# What a Helix-Turn-Helix Protein Asks of a Nanobody

Target, a helix-turn-helix protein from Alphaproteobacteria: MTPEQCRAGRALVDWSRERLADASKVSHRTIVDFERGARAPRAGTLEALRHALEDLGVVFLASGEVKDGGPGVRLKKEG
Starting binder, a nanobody: QVQLAETGGGLVQPGGARTLSCAASESVSSFLILGWYRQAPGKPRELVAEILRRGEALYGDSLKGRFTISRDNAANTVNLQMNNLAPEDTALYYCNAFRFVNYRKAHYWGQGTQVTVSS

In silico complex, binder last:
């Protein structure tokens, strides 16, 4: 999960960073630092953030991955 | 058509307790989030408590420890136990439910129940 995907996932469910912090048990400061790209969180922290958003029905996609779901956006393929 | 109906409001003395109940016209298990919000006159609506489908409860700041949200799937209700009430808790309390319908956000609101804590 990238910082941009985290912001997009929160937008899909109308969650603030504070709401995500409460649901994921990750500190608000850690989420702020992650989303602005200041530092990478530990793998377990990243998993907690992703799981909290997935529980609300957010689907995260890897590059080129196709899954059934609602309307979304992604960057076009390079090259 | 989803309908939410709040009960349990009224006049309460300071330090008192009250339980609000919200009856849903559909299974409460079909929603991703069930919750209670409140609004005092001239103030923005604020989160009091919410419960996720998996059972995790989240509370507004300063309300934790005094208020408890619970879901009763058999009764099809979401309940708010309020303890040690103070005049600042005076507000119109709304039940809220959230889910996706055809990939669009759907929020459902009750009409609200008034809680008034006398000075």
């Amino acid at each position: 999960m990238t910082p941009e995907q985290c912001r997009a996932g929160r937008a899909l469910v109308d969650w603030s960073r504070e709401r995500l912090a409460d649901a994921s048990k990750v500190s608000h400061r850690t989420i702020v630092d992650f989303e602005r790209g200041a530092r990478a969180p530990r793998a377990g922290t990243l998993e907690a953030l992703r799981h909290a958003l997935e529980d609300l029905g957010v689907v995260f996609l890897a590059s080129g991955e196709v899954k059934d779901g609602g309307p979304g956006v992604r960057l076009k393929k390079e090259g | 058509q989803v309908q939410l109906a709040e009960t349990g409001g009224g006049l309460v003395q300071p330090g008192g307790a009250r339980t609000l109940s919200c009856a849903a016209s559909e299974s409460v298990s079909s929603f991703l989030i069930l919750g209670w919000y409140r609004q005092a006159p001239g103030k923005p609506r604020e989160l009091v408590a919410e419960i996720l489908r998996r059972g995790e409860a989240l509370y507004g700041d300063s309300l934790k420890g005094r208020f408890t949200i619970s879901r009763d799937n058999a009764a099809n209700t979401v309940n708010l136990q309020m303890n040690n009430l103070a005049p600042e808790d005076t507000a119109l309390y709304y039940c809220n439910a959230f889910r996706f319908v055809n990939y669009r956000k759907a929020h459902y609101w009750g009409q609200g129940t008034q809680v008034t804590v006398s000075s």

Both the structures and the binding effects described here are computed predictions, not laboratory measurements. Residues are numbered sequentially along each chain, so the nanobody numbers do not follow an antibody scheme.

The site on the target mixes greasy and charged surface. L12, V13, W15 and L56 offer hydrophobic contacts, while D14, R19, D22, K25 and D55 carry charge. A loop of G69, G70 and P71 lies at one side.

In the starting model, binder CDR1 places L32 on target L56, and I33 on W15 and L56. In CDR2, E50 pairs with target R19, R54 with D55, L52 packs against W15, E56 against A23, and L58 against D22 and A23. In CDR3, F100 meets target V13, Y103 covers the glycine-proline loop, and K105 bonds to the backbone of A11, packs on L12 and pairs with D14. This nanobody is the first current lead.

## Charged and greasy anchors in all three loops

Q: What do E50R in CDR2 and F100G in CDR3 do together?

A: This variant is predicted to destabilize the complex, so the starting design remains the current lead. E50 had a salt bridge with target R19, and F100 packed on V13. The model places neither replacement reliably. A likely reason is that R50 sets positive charge against positive R19, though the pairing leaves the share of each mutation unknown.

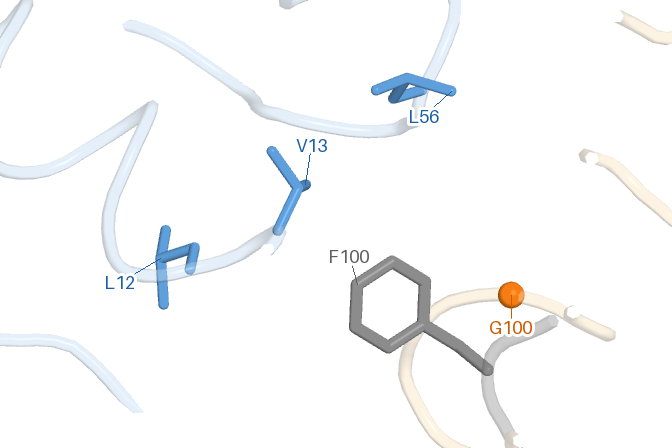
The binder mutation F100G laid onto the earlier design's pose, with the old side chain gray, the new residue orange and target residues L12, V13 and L56 blue. Throughout, dashed lines are the polar contacts of just the one model drawn; the text follows the consensus of the predictions, so the two can differ.

Q: How does the starting design respond to R54L in CDR2 combined with K105Y in CDR3?

A: The variant ranks worse in the predictions, and the lead is unchanged. R54 paired with target D55, while K105 paired with D14 and also bonded to the backbone of A11. The new contacts are not resolved with confidence. Both mutations remove a positive charge that faced an acidic residue, which may explain the loss, but their effects cannot be separated.

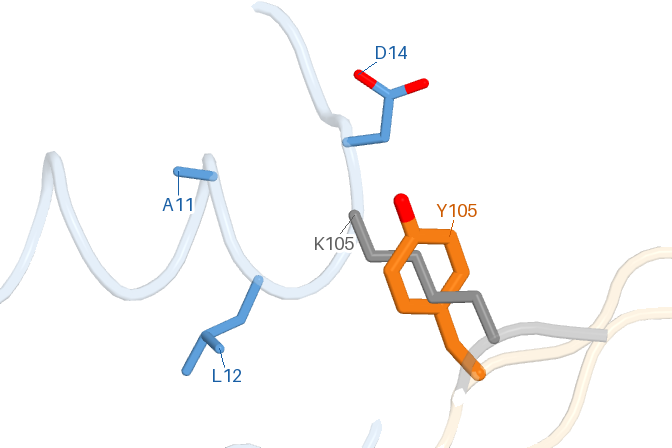
The binder mutation K105Y beside target residues A11, L12 and D14.

Q: And if I33L in CDR1 is joined by R54Y in CDR2?

A: The modelled interface deteriorates, and the starting design stays in front. I33 packed on target W15 and L56, and R54 again gives up its salt bridge with D55. Since leucine is as greasy as isoleucine, the lost charge at 54 is the easier suspect. That is only an inference, because the new pose is uncertain and the mutations were made together.

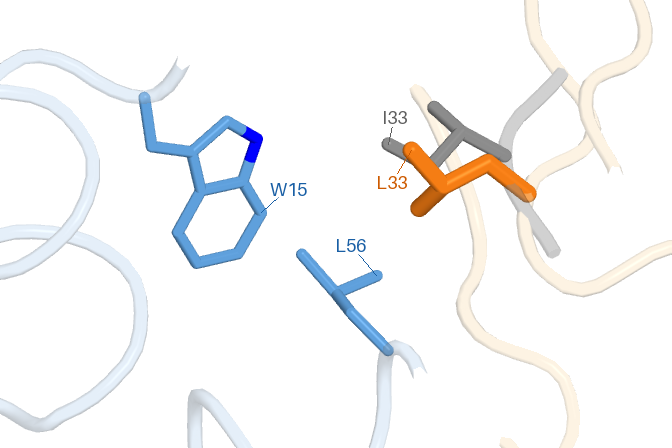
The binder mutation I33L beside target residues W15 and L56.

## The D14 corner and the R19 pairing

Q: What follows from R53H in CDR2 together with K105Q in CDR3?

A: This variant is predicted to stabilize the complex and becomes the current lead. R53 had only a marginal contact with target D55; H53 bonds to the backbone of D55 and packs on D55 and L56. Q105 gives up the salt bridge with D14 but bonds to the backbone of A11 and L12. Elsewhere in the binder, F98 now packs on target V13, F100 on L12, and H107 bonds to D14. The added polar and greasy contacts plausibly outweigh the lost charge pair, with credit shared between the mutations.

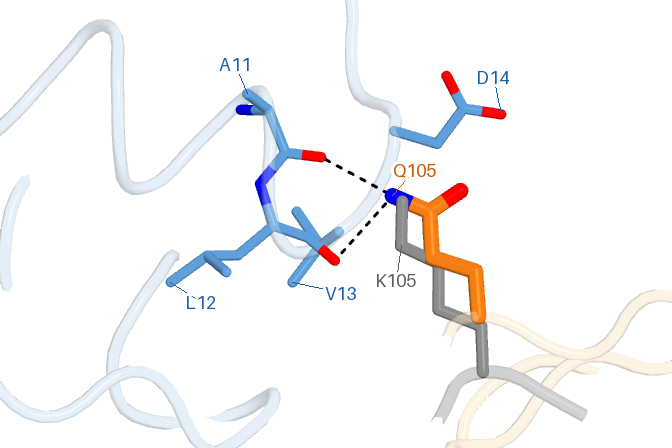
The binder mutation K105Q beside target residues A11, L12, V13 and D14.

Q: Starting from that lead, what do E50D in CDR2 and H107R in CDR3 do?

A: They are predicted to be beneficial as a pair, and both are carried forward. D50 keeps the salt bridge with target R19, though without the packing E50 had on it. R107 replaces a hydrogen bond to D14 with a salt bridge. Opposite charges at D14 offer a sensible explanation, but no variant here tests either mutation alone.

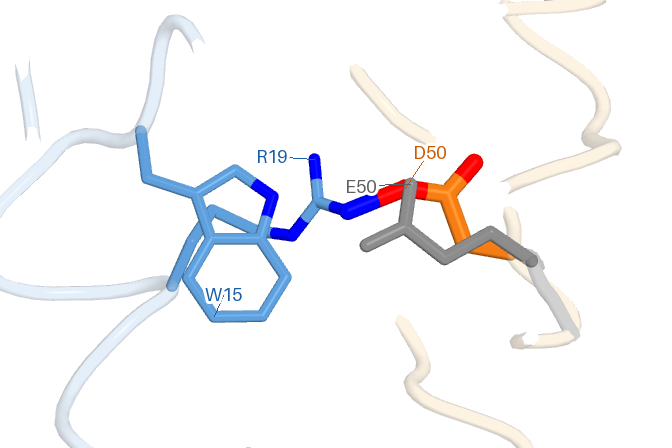
The binder mutation E50D beside target residues W15 and R19.

Q: What if position 50 goes back to glutamate (D50E) and position 105 back to lysine (Q105K)?

A: The variant ranks worse by prediction, and the current lead keeps D50 and Q105. E50 regains packing on target R19 and retains the salt bridge. K105 regains its pairing with D14 but loses the bond to the backbone of L12. One possibility is that K105 and R107 now crowd positive charge around a single acid, D14. The comparison covers both reversals at once.

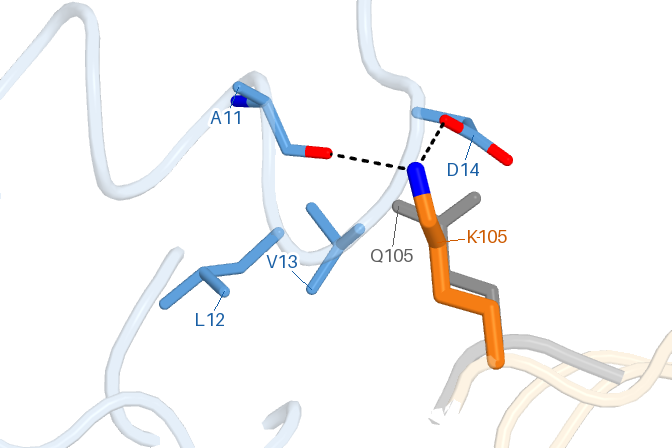
The binder mutation Q105K beside target residues A11, L12, V13 and D14.

## The A23 edge, the glycine loop and the periphery

Q: How does the lead take L58I in CDR2 with Y103G in CDR3?

A: The modelled interface deteriorates sharply, so neither mutation is kept. L58 packed on target D22 and A23, and Y103 covered G69, G70 and P71. No dependable contacts can be assigned to the new residues. Glycine has no side chain with which to replace the tyrosine's broad contact, a probable contributor, although L58I may also matter.

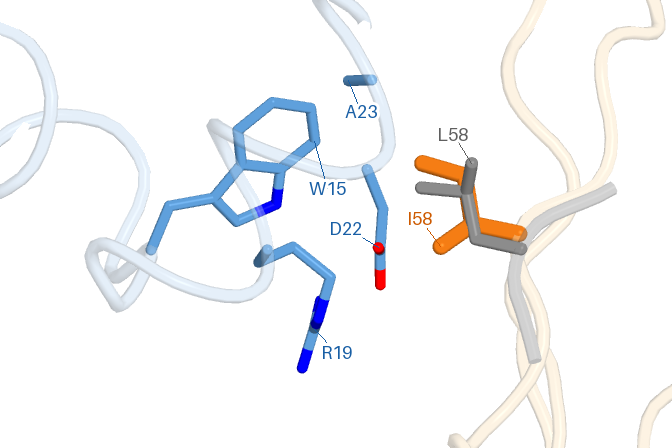
The binder mutation L58I beside target residues W15, R19, D22 and A23.

Q: What does E56Q in CDR2 do alone?

A: It is predicted to be beneficial, and the E56Q variant becomes the current lead. E56 formed a salt bridge with target K25; Q56 instead bonds to the backbone of A23, and binder L58 gains packing on R19. As the only change, E56Q earns the credit. An uncharged polar side chain appears to suit this spot better than an acid, even at the cost of a charge pair.

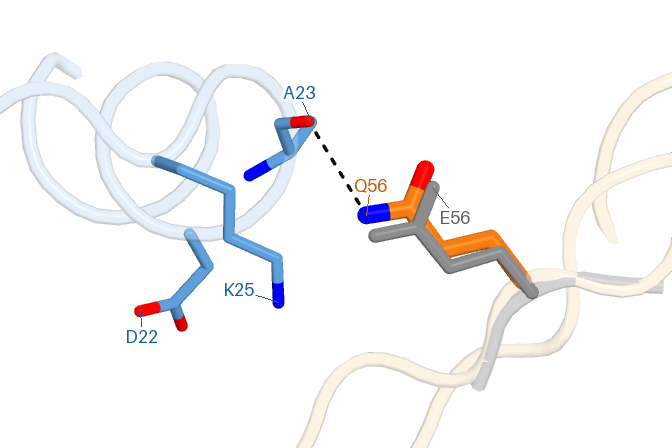
The binder mutation E56Q beside target residues D22, A23 and K25.

Q: Can Y59W, at the end of CDR2, add anything?

A: The mutation is predicted to be neutral, and the lead stays as it was. Y59 made little contact with target D22, whereas the backbone of W59 forms a hydrogen bond to it. The model also loses the salt bridge between binder D50 and target R19, along with an unfavorable closeness between binder D61 and target D22. These gains and losses may roughly cancel.

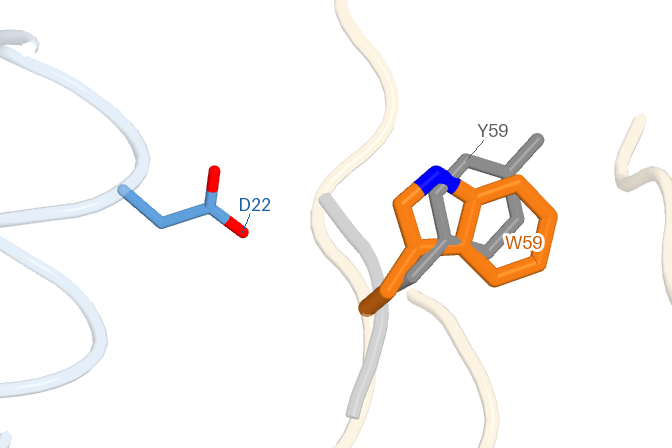
The binder mutation Y59W beside target residue D22.

Q: What about S29T in CDR1 and A57L in CDR2?

A: The pair makes no meaningful difference to predicted binding, and the lead is retained. Neither position holds a steady contact with the target before or after the change, which fits the flat result.

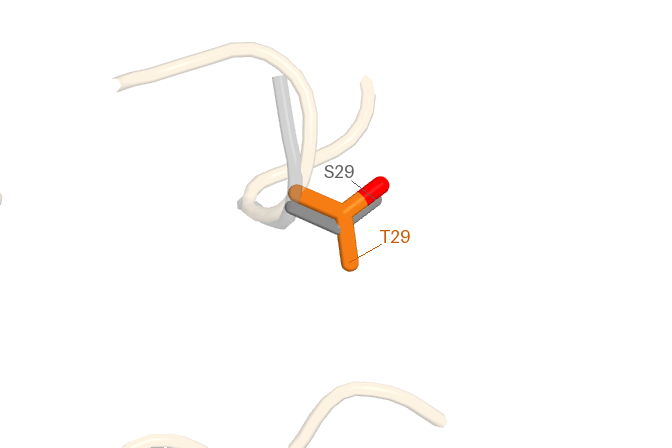
The binder mutation S29T, with no target residue close enough to be drawn.

Q: Does S29T behave differently by itself?

A: No, it too is predicted to be neutral, and the lead is unchanged. Position 29 still has no lasting target contact. Serine and threonine are both small and polar, so little change is expected there.

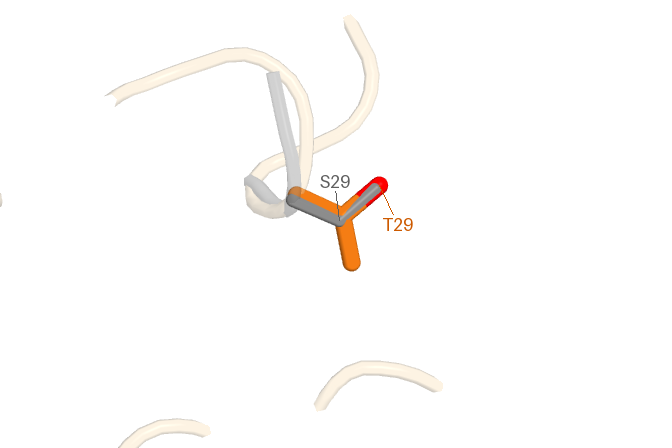
The single binder mutation S29T, with no target residue close enough to be drawn.

## The greasy patch and its polar border

Q: What happens when L52V in CDR2 meets F98I in CDR3?

A: The variant is predicted to destabilize the complex strongly, and the lead holds. L52 packed on target W15 and F98 on V13; the replacements have no trustworthy placement. Both new side chains are greasy but smaller, so lost contact area is a reasonable inference. Which mutation costs more is unknown.

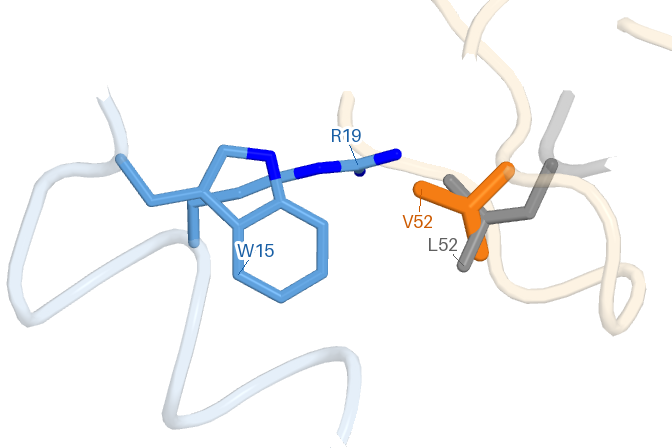
The binder mutation L52V beside target residues W15 and R19.

Q: Is there more to find by combining S29T with Y59W?

A: The combination ranks about level with the current lead in the predictions, so it is not adopted. T29 still lacks a steady contact, while W59 again makes a backbone hydrogen bond to target D22. The closeness of binder D61 to D22 disappears here too, yet the predicted benefit does not follow. The contacts give no clear reason.

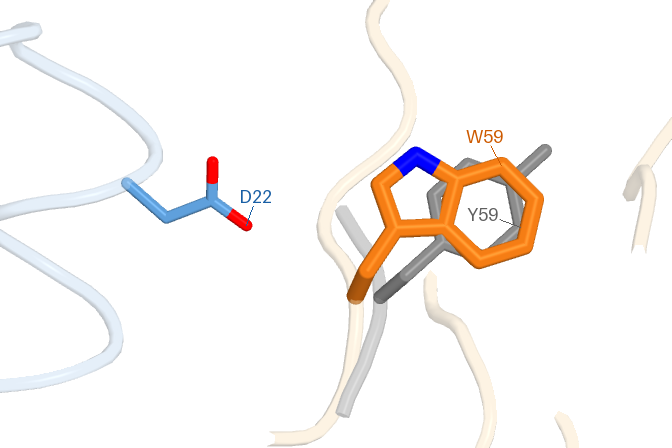
The binder mutation Y59W, from the variant with S29T, beside target residue D22.

Q: How does L58K in CDR2 fare as a single mutation?

A: It is predicted to be deleterious, and L58 stays. The leucine packed on target R19, D22 and A23; K58 still packs on R19 and D22 but leaves A23. Binder L47 also loses its packing on R19, while the like-charge closeness of D61 to D22 goes away. Putting a positive charge near R19 probably hurts, despite acidic D22 being close.

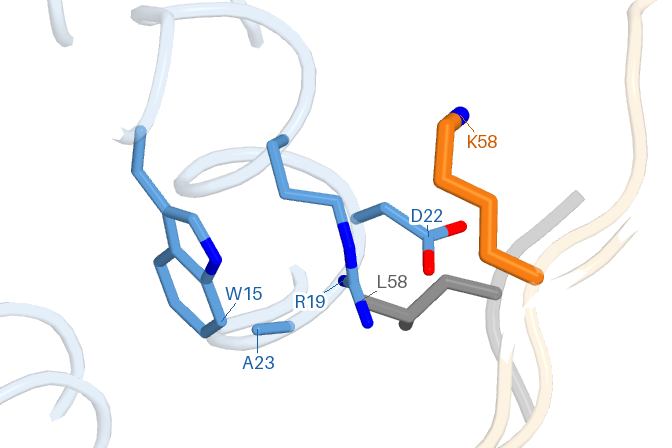
The binder mutation L58K beside target residues W15, R19, D22 and A23.

Q: What is the effect of L32N in CDR1 with L52F in CDR2?

A: The modelled interface becomes far worse, and the lead is kept. L32 packed on target L56 and L52 on W15, but the model gives no clear position for either new side chain. Polar asparagine is a poor match for greasy L56, a likely part of the problem. The larger phenylalanine may contribute as well.

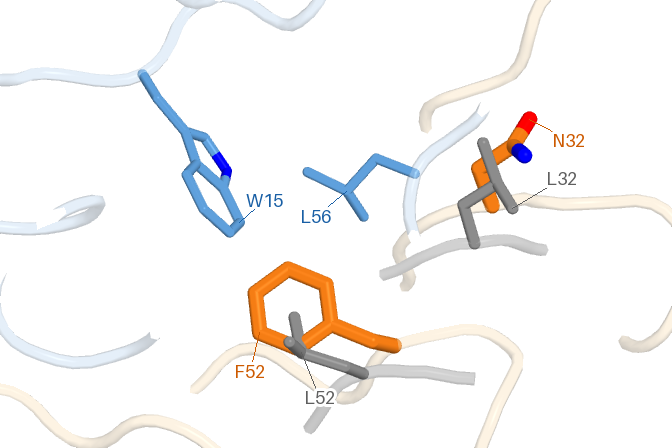
The binder mutations L32N and L52F beside target residues W15 and L56.

## CDR1, CDR2 and the D55–L56 end

Q: Does L32M, a greasy-for-greasy change in CDR1, work on its own?

A: It is predicted to destabilize the complex, leaving L32 in the lead. Both the old leucine and the new methionine pack on target L56, so the listed contacts do not explain the drop.

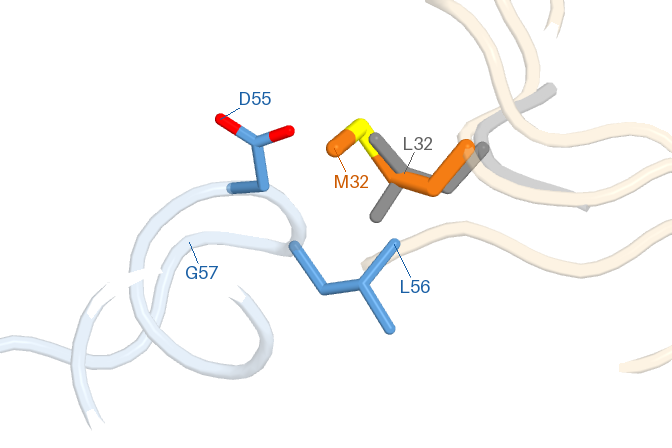
The binder mutation L32M beside target residues D55, L56 and G57.

Q: What do D50E and L58P do together in CDR2?

A: This variant ranks far worse by prediction, and the lead is unchanged. E50 keeps the salt bridge with target R19. P58 still packs on D22 and A23 but not on R19, and binder Q56 loses its bond to the backbone of A23. Binder R107 also comes close to R19, placing like charges together. Proline's rigidity may disturb the neighboring contacts, though D50E shares the variant.

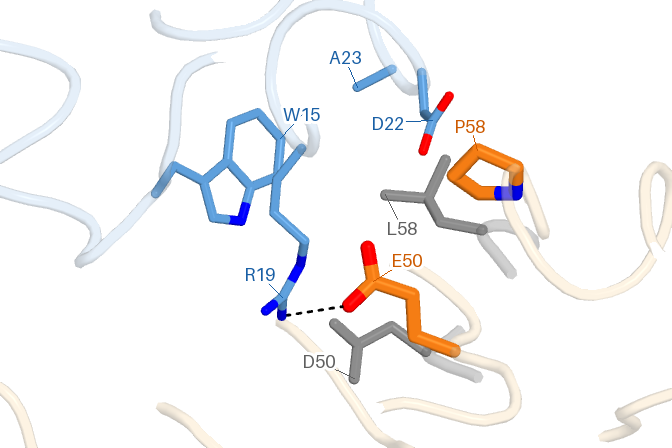
The binder mutations D50E and L58P beside target residues W15, R19, D22 and A23.

Q: Do V28I and S29T in CDR1 help as a pair?

A: They are predicted to be neutral, and the current lead continues. Neither residue has a stable contact with the target in either model, so a small effect is unsurprising.

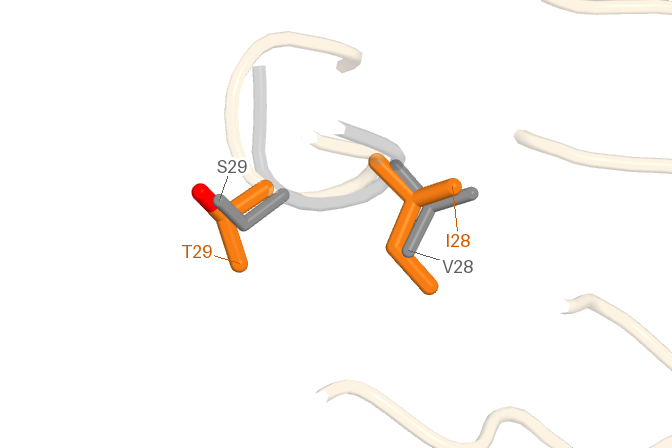
The binder mutations V28I and S29T, with no target residue close enough to be drawn.

Q: What if H53D and R54N are made side by side in CDR2?

A: The complex is predicted to be strongly destabilized, and the lead keeps H53 and R54. H53 bonded to the backbone of target D55, but D53 has no steady contact. R54 formed a salt bridge with D55, while N54 makes only marginal contact. Adding a negative charge and removing a positive one near acidic D55 likely explains much of the loss, with the two effects inseparable.

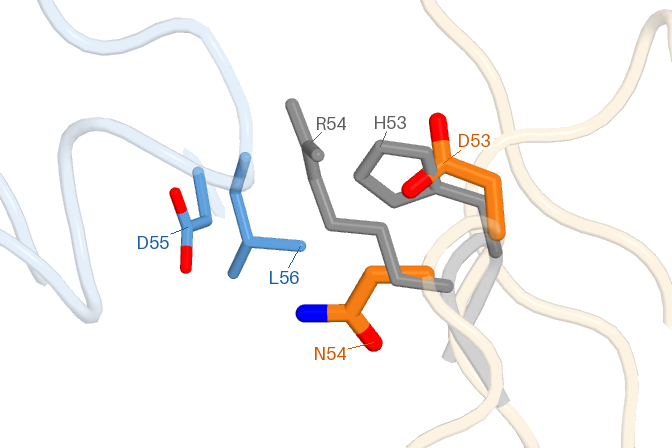
The binder mutations H53D and R54N beside target residues D55 and L56.

## The complete interface

The overall best design is the E56Q variant, which carries E50D, R53H, E56Q, K105Q and H107R relative to the start. It is predicted to bind far better than the starting nanobody, with moderate confidence in the modelled interface.

Best binder: QVQLAETGGGLVQPGGARTLSCAASESVSSFLILGWYRQAPGKPRELVADILHRGQALYGDSLKGRFTISRDNAANTVNLQMNNLAPEDTALYYCNAFRFVNYRQARYWGQGTQVTVSS

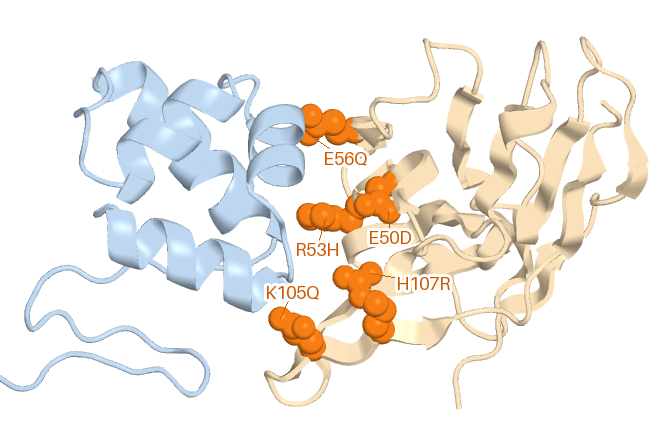
The whole complex, with the target pale blue, the binder pale orange and side chains that differ from the start shown as orange spheres.

## What this target wants from a binder

The predictions favor a greasy center with well-matched charges around it. Leucine at binder position 32 suits target L56, and even methionine is predicted to be worse. I33 and L52 cover W15, while F98 and F100 cover L12 and V13. Changes at these four positions were tested only in pairs, so keeping them is prudent rather than proven. The same caution applies to Y103, whose aromatic ring packs on G69, G70 and P71.

Around that center, position 50 favors an acid facing R19. Aspartate looks preferable to glutamate, though only from paired changes. Position 54 favors arginine facing D55, and H53 adds a polar contact; an acid there is best avoided. Near D14, the favored pair is neutral, polar Q105 with positive R107, again without single-mutation proof.

At the A23 edge, the evidence is cleaner: glutamine at 56 is favored over glutamate, and leucine at 58 over lysine. Isoleucine and proline at 58 appeared only in variants that were predicted to be much worse.

Positions 28, 29, 57 and 59 offer little predicted gain from the changes tried. The predictions favor leaving the greasy contacts intact, matching charge with opposite charge, and using neutral polar side chains where the target's backbone is within reach.